# Mutating a nanobody against a geobacillin-26 family protein

The target is a geobacillin-26 family protein from *Brevibacillus laterosporus*, possibly a single domain of it.

Target sequence: MEILEDNDSLRVVRVESENGITEATYDKMNHTIEFDDGIKTQVSIEDPEEQVQKEKDRQKRSTKNIVREAQDMYFGYYYVIDKSGGKKYWDVGNGKRGTYVKQTSRNKADLFHYEDKVDELLKAETLFAVNTTVSASSFIASVKGIKSSWGADRMVAFLTGAGFGMAAAVNGADVILAERKAARAFDVIMDGE

Starting nanobody sequence: QVQLQESGGGLVQAGGSLRLSCAASGRTLRNYIVGWFRQAPGKEREFVAAIYWIVDITYDADSVKGRFAISRDNAKNTVYLQMNSLKPEDTAVYYCAAELFGITPNRPAEYDYWGQGTQVTVSS

In silico complex, binder last:
Amino acid sequence: MEILEDNDSLRVVRVESENGITEATYDKMNHTIEFDDGIKTQVSIEDPEEQVQKEKDRQKRSTKNIVREAQDMYFGYYYVIDKSGGKKYWDVGNGKRGTYVKQTSRNKADLFHYEDKVDELLKAETLFAVNTTVSASSFIASVKGIKSSWGADRMVAFLTGAGFGMAAAVNGADVILAERKAARAFDVIMDGE
Amino acid sequence: QVQLQESGGGLVQAGGSLRLSCAASGRTLRNYIVGWFRQAPGKEREFVAAIYWIVDITYDADSVKGRFAISRDNAKNTVYLQMNSLKPEDTAVYYCAAELFGITPNRPAEYDYWGQGTQVTVSS
């Protein structure tokens, strides 16, 4: 992995793999990674300490009748399900964008799907965190080098080559795949308004 | 803020069993590590067991391995410590603790939220 550009607005990295050379551009302003095949991933990668502080600050705010809530460790995906007047309301977000919507028969399946993907992401992140001595910052930096067309085997090979142990590399690839699923589920909610 | 309340302590004869409960209120525990610690008179607070809620992964101190088991109940937002084959050396105040996004299970300083404690006394 080679850094070609690194300034206040972007970082460009070059990655050699068995399939050739890939360049990825991290947009620091929009928190996106764009790979040389044109695929773009929404990334809201924040310092893990900042994520903990943000969640602690959110929990200090009085919330009424929380039915269920969760937030992932690294990317900022969350849901908070409130109940008011016999109806459920969802506060959902990805660390950059969010919305507050009433649960209806039309959107219920999409909301539950998003909940499942945030839970899966949090599970994958937890397994990664307990199985690694590698810092969150090192993992996030390595994520920037992973091409969106890569399957799990290539991600594991890349992370292992970048200095992760095999267990951490496997768990790290699972985190990346779970984030992609959460991103798609979030986009479905936002497209439905 | 999450609030923790322990219960289930008491007096028990050596070889007996107790089950401690730690009920959480104010917040749900999906994002938390939850731990049990104990403190005997004149001693420092000692790690007993911990659980990562979302993945149900547990850790036990060597001194209680095979005798104590930590578990959780999603519906009740409660963590349990099942204590079997109790010894007089297990006599202590038992504390429940929790940490948002906690990674390190066995260090009291890593936990921000603590219950008030429940006394466990094991007689000879």

The site spans a target helix carrying Glu55 to Lys60, a loop-and-strand stretch from Arg61 to Met73, and another helix carrying Asp119 to Val130. The 124-residue nanobody meets it mainly through its three binding loops, CDR1, CDR2 and CDR3. Numbering runs sequentially along each chain and follows no antibody scheme.

All structures and binding outcomes here are computed, and none has been measured. Each mutant is built on, and compared with, the current lead, which is initially the starting nanobody.

## 1. Leu100Asn and Phe101Tyr

In CDR3, Leu100 packs against target Glu55 and Lys56, while Phe101 lies against target Val52, Glu55, Asp72 and Met73. Introducing Leu100Asn and Phe101Tyr is predicted to lower binding sharply, so both are dropped.

The mutant has no reliable bound pose. Both mutations add polar groups where hydrocarbon was packed, which may be costly, but this pair cannot show which matters more.

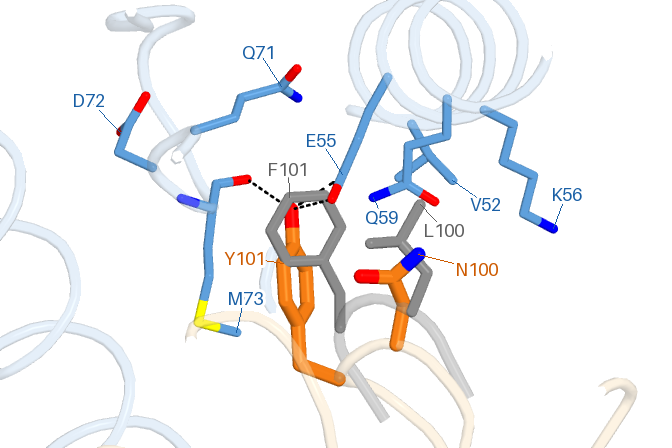
Leu100Asn and Phe101Tyr near target Glu55, Lys56, Asp72 and Met73, with old side chains in gray, new ones in orange and target residues in blue. Each close-up shows one of several predicted models, with close polar atoms joined by dashes; the text counts only contacts that most of the models share.

## 2. Tyr32Trp and Ile103Pro

Tyr32 in CDR1 hydrogen-bonds to target Gln59, and Ile103 in CDR3 grazes target Ala129. Scoring Tyr32Trp with Ile103Pro suggests poorer binding, and the current lead stands.

Trp32 only brushes target Gln59, and Pro103 makes no lasting contact. The lost hydrogen bond could be responsible, as could proline's constraint on the loop.

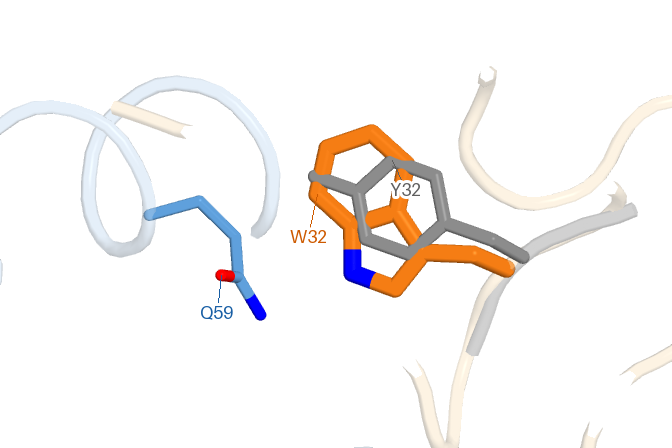
Tyr32Trp beside target Gln59.

## 3. Ile54Gln and Leu100Val

Ile54 in CDR2 rests on target Leu122, Lys123 and Thr126, while Leu100 covers target Glu55 and Lys56. The complex bearing Ile54Gln and Leu100Val is likely far looser than with the current lead, and neither mutation is kept.

No dependable pose emerges. Glutamine brings an amide to a largely nonpolar contact and valine shortens the reach of CDR3, so either might be at fault.

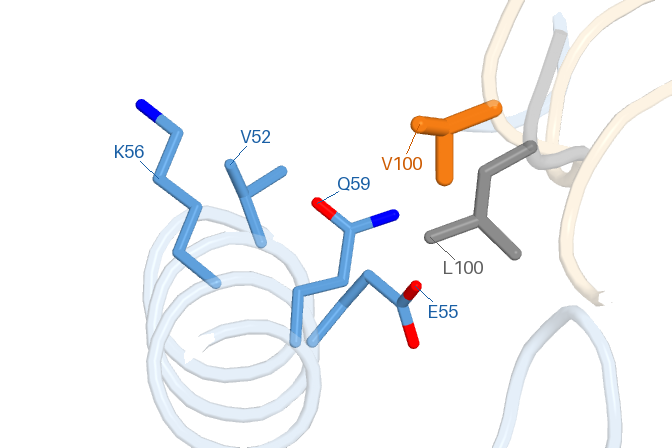
Leu100Val near target Val52, Glu55, Lys56 and Gln59.

## 4. Arg27His

Arg27 in CDR1 hydrogen-bonds to the target backbone at Arg58, Gln59 and Arg61. It also packs on target Gln59, forms a salt bridge with target Glu69 and sits near the positive charge of target Arg58. Applied to this binder, Arg27His is predicted to be beneficial, and the mutant becomes the current lead.

His27 hydrogen-bonds to target Gln59, through both backbone and side chain, and to target Glu69, packing on both residues. Binder Arg30 also gains contact with target Ala70. A compact, mostly neutral ring probably serves these polar partners without repelling target Arg58, which may outweigh the lost salt bridge.

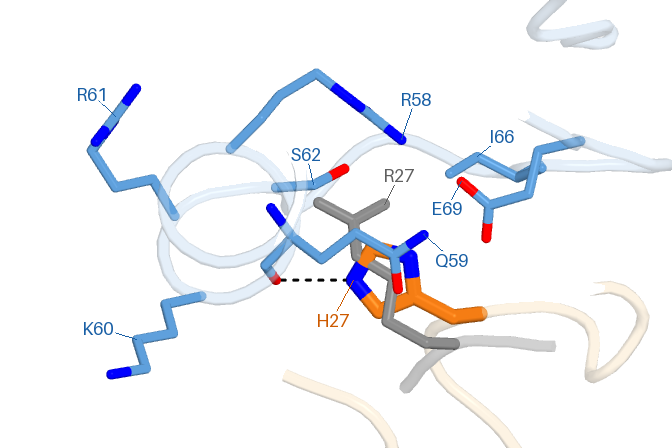
Arg27His among target Arg58, Gln59, Arg61 and Glu69.

## 5. Tyr32Arg and Tyr52Arg

Tyr32 now both packs on and hydrogen-bonds to target Gln59. Tyr52 in CDR2 lies on target Thr126 and Val130. Introducing Tyr32Arg and Tyr52Arg is expected to lower binding greatly, so the current lead stays.

The model cannot place this mutant with confidence. Two rings give way to flexible, charged chains, and neither tyrosine had an acidic target partner that might welcome arginine. Their separate effects are unknown.

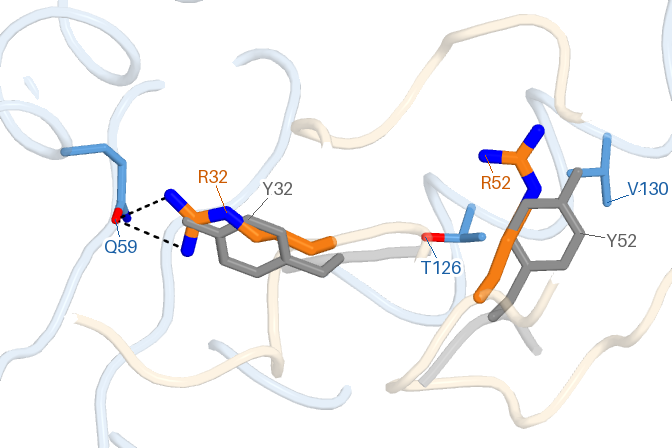
Tyr32Arg and Tyr52Arg with target Gln59, Thr126 and Val130.

## 6. Phe101Tyr

This mutation adds a single hydroxyl to the CDR3 ring that touches target Val52, Glu55, Asp72 and Met73. Scoring Phe101Tyr suggests much poorer binding, and it is discarded.

Again there is no trustworthy pose. The hydroxyl may lack room, or be buried without a hydrogen-bond partner. This mutation alone could account for mutant 1, leaving the effect of Leu100Asn unresolved.

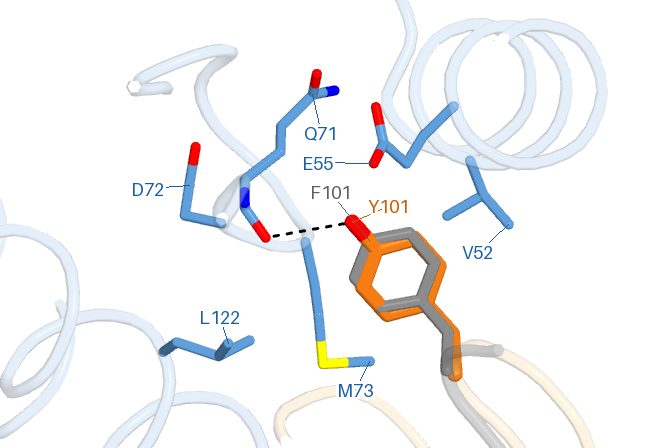
Phe101Tyr near target Val52, Glu55, Asp72 and Met73.

## 7. Leu100Phe

In the current lead, Leu100 packs along target Glu55, Lys56 and Gln59. The complex bearing Leu100Phe is likely tighter, and this mutant takes over as the current lead.

Phe100 touches the same residues. Binder Asn31 gains packing on target Gln71, while binder Phe101 leaves target Val52. Even charged and polar side chains have hydrocarbon stems, and a flat ring plausibly covers them better than leucine does.

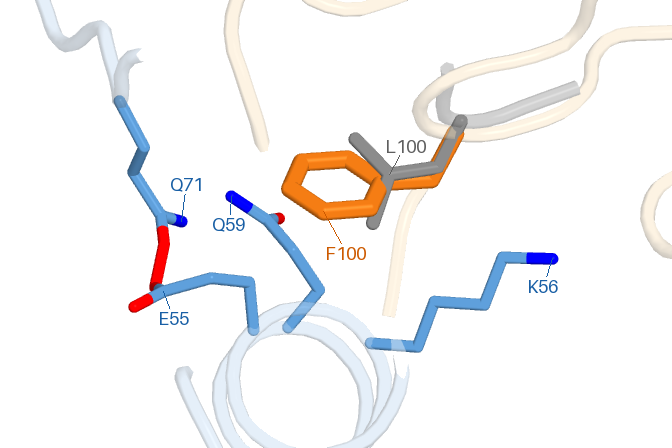
Leu100Phe against target Glu55, Lys56, Gln59 and Gln71.

## 8. Asp112Pro

Asp112 in CDR3 has no persistent contact with the target. Applied to this binder, Asp112Pro is predicted to be roughly neutral, and it is not carried forward.

Pro112 likewise stays clear of the target, which probably explains the tolerance. Binder Gln1 loses its packing on target Lys60 and binder His27 its hydrogen bonds to target Gln59, with little apparent cost.

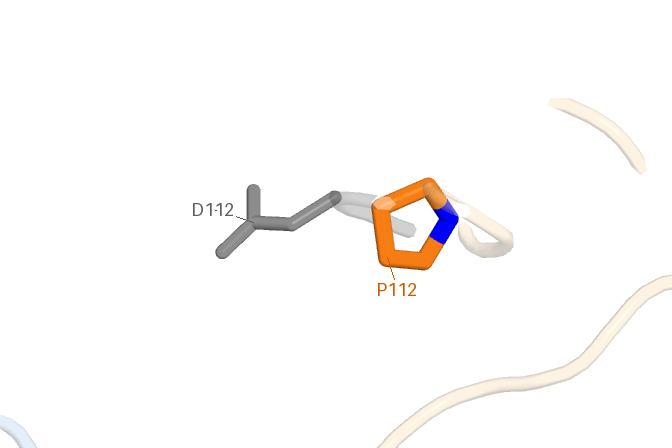
Asp112Pro, with no target residue close enough to be drawn.

## 9. Arg30Ser and Tyr52Ile

Arg30 in CDR1 forms a salt bridge with target Asp119 and packs on target Ala70 and the like-charged Arg68. Tyr52 rests on target Thr126 and Val130. Introducing Arg30Ser and Tyr52Ile is predicted to raise binding greatly, and both enter the current lead.

Ser30 hydrogen-bonds to the backbone of target Glu69 and still touches target Ala70, whereas Ile52 only skims the tyrosine's former partners. Binder Tyr32 gains packing on target Gln59 and binder Ile103 on target Val130, although binder Asn31 leaves target Ala70. Relief of charge repulsion may help, and smaller side chains may let the loops settle closer. Neither mutation can be credited alone.

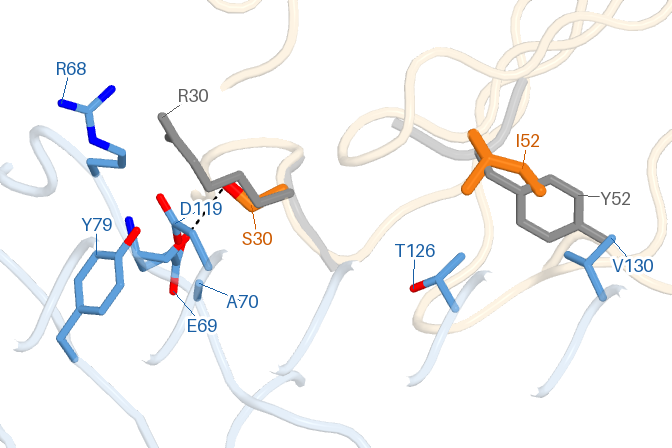
Arg30Ser and Tyr52Ile with target Arg68, Glu69, Ala70, Asp119, Thr126 and Val130.

## 10. Phe100Ser and Phe101Val

Phe100 now covers target Glu55, Lys56, Gln59 and Gln71, and Phe101 contacts target Gln71, Asp72 and Met73. Scoring Phe100Ser with Phe101Val suggests far poorer binding, so both phenylalanines remain.

No convincing pose is found. Removing both rings presumably strips away too much packing surface, though the share of each is unclear.

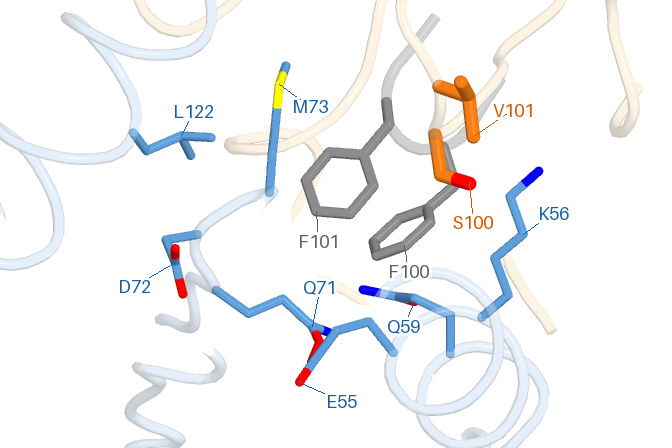
Phe100Ser and Phe101Val laid onto the earlier design's pose, near target Glu55, Lys56, Gln59, Gln71, Asp72 and Met73.

## 11. Ile54Ser

Ile54 still sits on the target helix at Leu122, Lys123 and Thr126. The complex bearing Ile54Ser is likely much looser than with the current lead, which is retained.

The mutant cannot be positioned reliably. Small, polar serine probably leaves this patch uncovered. That agrees with mutant 3, although glutamine was never tested alone.

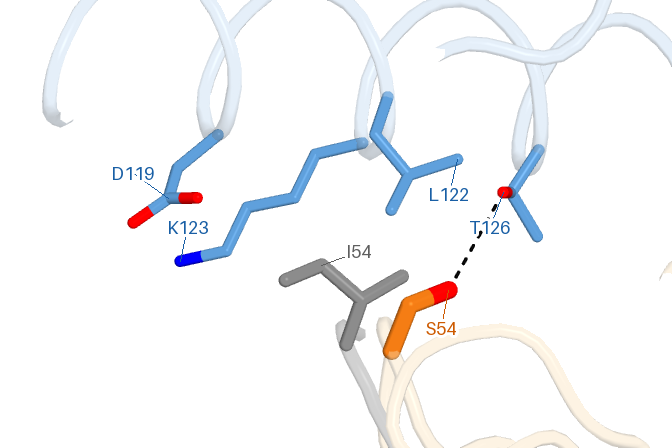
Ile54Ser near target Leu122, Lys123 and Thr126.

## 12. Tyr32Thr

Tyr32 offers target Gln59 both packing and a hydrogen bond. Applied to this binder, Tyr32Thr is predicted to be strongly detrimental, and it is set aside.

Thr32 makes no stable target contact. Binder Thr28 gains packing on target Glu69, while binder Ser30 loses target Ala70. Threonine keeps a hydroxyl but seems too short to deliver it to target Gln59, and it has no ring to pack there.

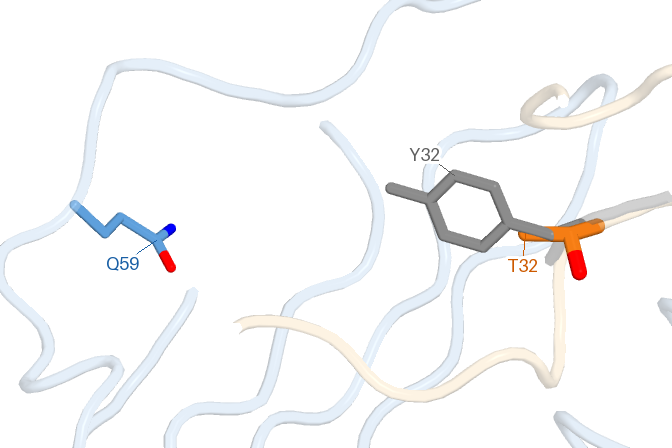
Tyr32Thr and target Gln59.

## 13. Phe100His

Phe100 lies across target Glu55, Lys56, Gln59 and Gln71. Introducing Phe100His is expected to leave binding essentially intact, and the current lead keeps its place.

His100 packs only on target Glu55, and binder Phe101 gains target Leu122. Binder His27 loses hydrogen bonds to target Gln59 and the target Arg61 backbone, and binder Tyr32 stops packing on target Gln59. The contacts do not explain so little change, but a flat ring may suffice here even when polar.

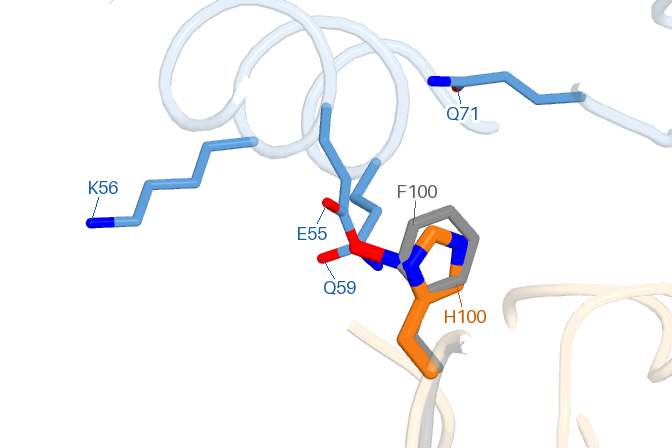
Phe100His near target Glu55, Lys56, Gln59 and Gln71.

## 14. Tyr32Lys and Val55Ile

Tyr32 engages target Gln59 as before, and Val55 in CDR2 packs on target Lys123, Thr126 and Leu127. Scoring Tyr32Lys with Val55Ile suggests poorer binding, so neither is adopted.

Lys32 keeps a hydrogen bond to target Gln59 but not the packing, while Ile55 retains valine's partners. Binder His27 loses a hydrogen bond to target Gln59, binder Ser30 leaves target Ala70, and binder Thr28 gains target Glu69. Losing the tyrosine fits the other results at position 32, but Val55Ile may also contribute.

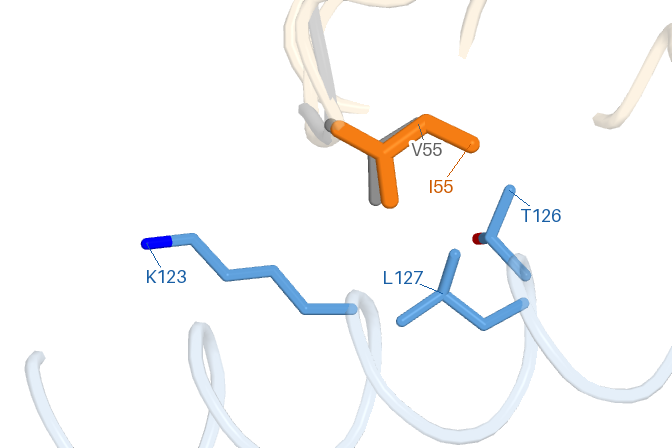
Val55Ile against target Lys123, Thr126 and Leu127.

## 15. Ile54Leu

This mutation moves the branch point of the side chain that touches target Leu122, Lys123 and Thr126, preserving its size. The complex bearing Ile54Leu is likely far looser than with the current lead, so isoleucine stays.

Leu54 holds on to target Leu122 and Lys123 but misses target Thr126. In CDR1, Thr28 loses its packing on target Arg68 and Ser30 on target Ala70. Shape appears to matter as well as hydrophobicity, perhaps because the fit here helps seat the neighboring loop.

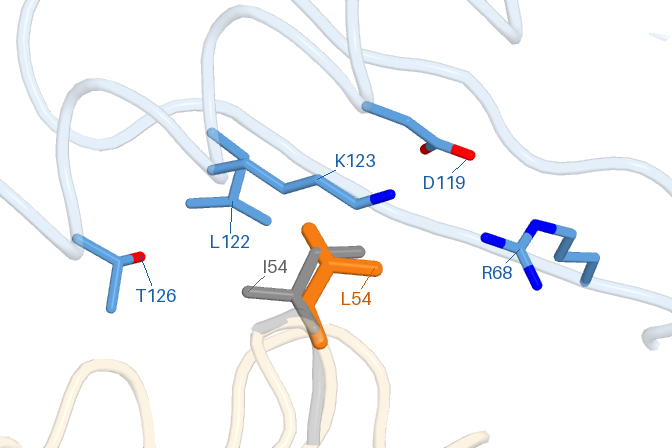
Ile54Leu near target Leu122, Lys123 and Thr126.

## The final design and what the target favors

The best design overall is mutant 9, carrying Arg27His, Arg30Ser, Tyr52Ile and Leu100Phe. It is predicted to bind far better than the starting nanobody, with a confidently modelled interface.

Final nanobody sequence: QVQLQESGGGLVQAGGSLRLSCAASGHTLSNYIVGWFRQAPGKEREFVAAIIWIVDITYDADSVKGRFAISRDNAKNTVYLQMNSLKPEDTAVYYCAAEFFGITPNRPAEYDYWGQGTQVTVSS

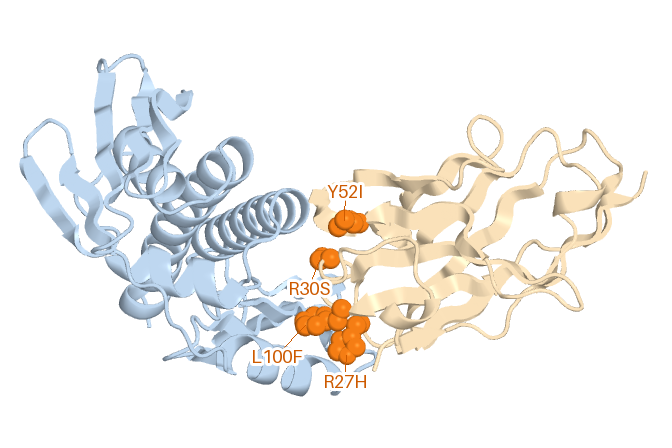
The whole final complex, with the target in pale blue, the binder in pale orange and side chains that differ from the start as orange spheres.

In CDR1, the predictions favor mostly neutral hydrogen-bonding residues. His27 engages target Gln59, Arg61 and Glu69, and Tyr32 both packs on and bonds to target Gln59. Thr28, Ser30 and Asn31 bond to the target strand's backbone at Glu69 and Gln71.

In CDR2, they favor branched hydrophobic side chains against the target helix from Leu122 to Leu127, specifically isoleucine at binder position 54, with Val55 beside it. Ser30 and Ile52 are supported only as a pair.

In CDR3, they favor a ring at position 100, phenylalanine or histidine, over the target helix at Glu55. Position 101 suits phenylalanine, against target Gln71, Asp72 and Met73, while Ile103 covers target Ala129 and Val130.

The predictions argue against adding a hydroxyl to binder Phe101, removing both CDR3 phenylalanines, shrinking or reshaping binder Ile54, and replacing binder Tyr32. They also suggest caution with arginine near target Arg58 or Arg68, even where it can form a salt bridge.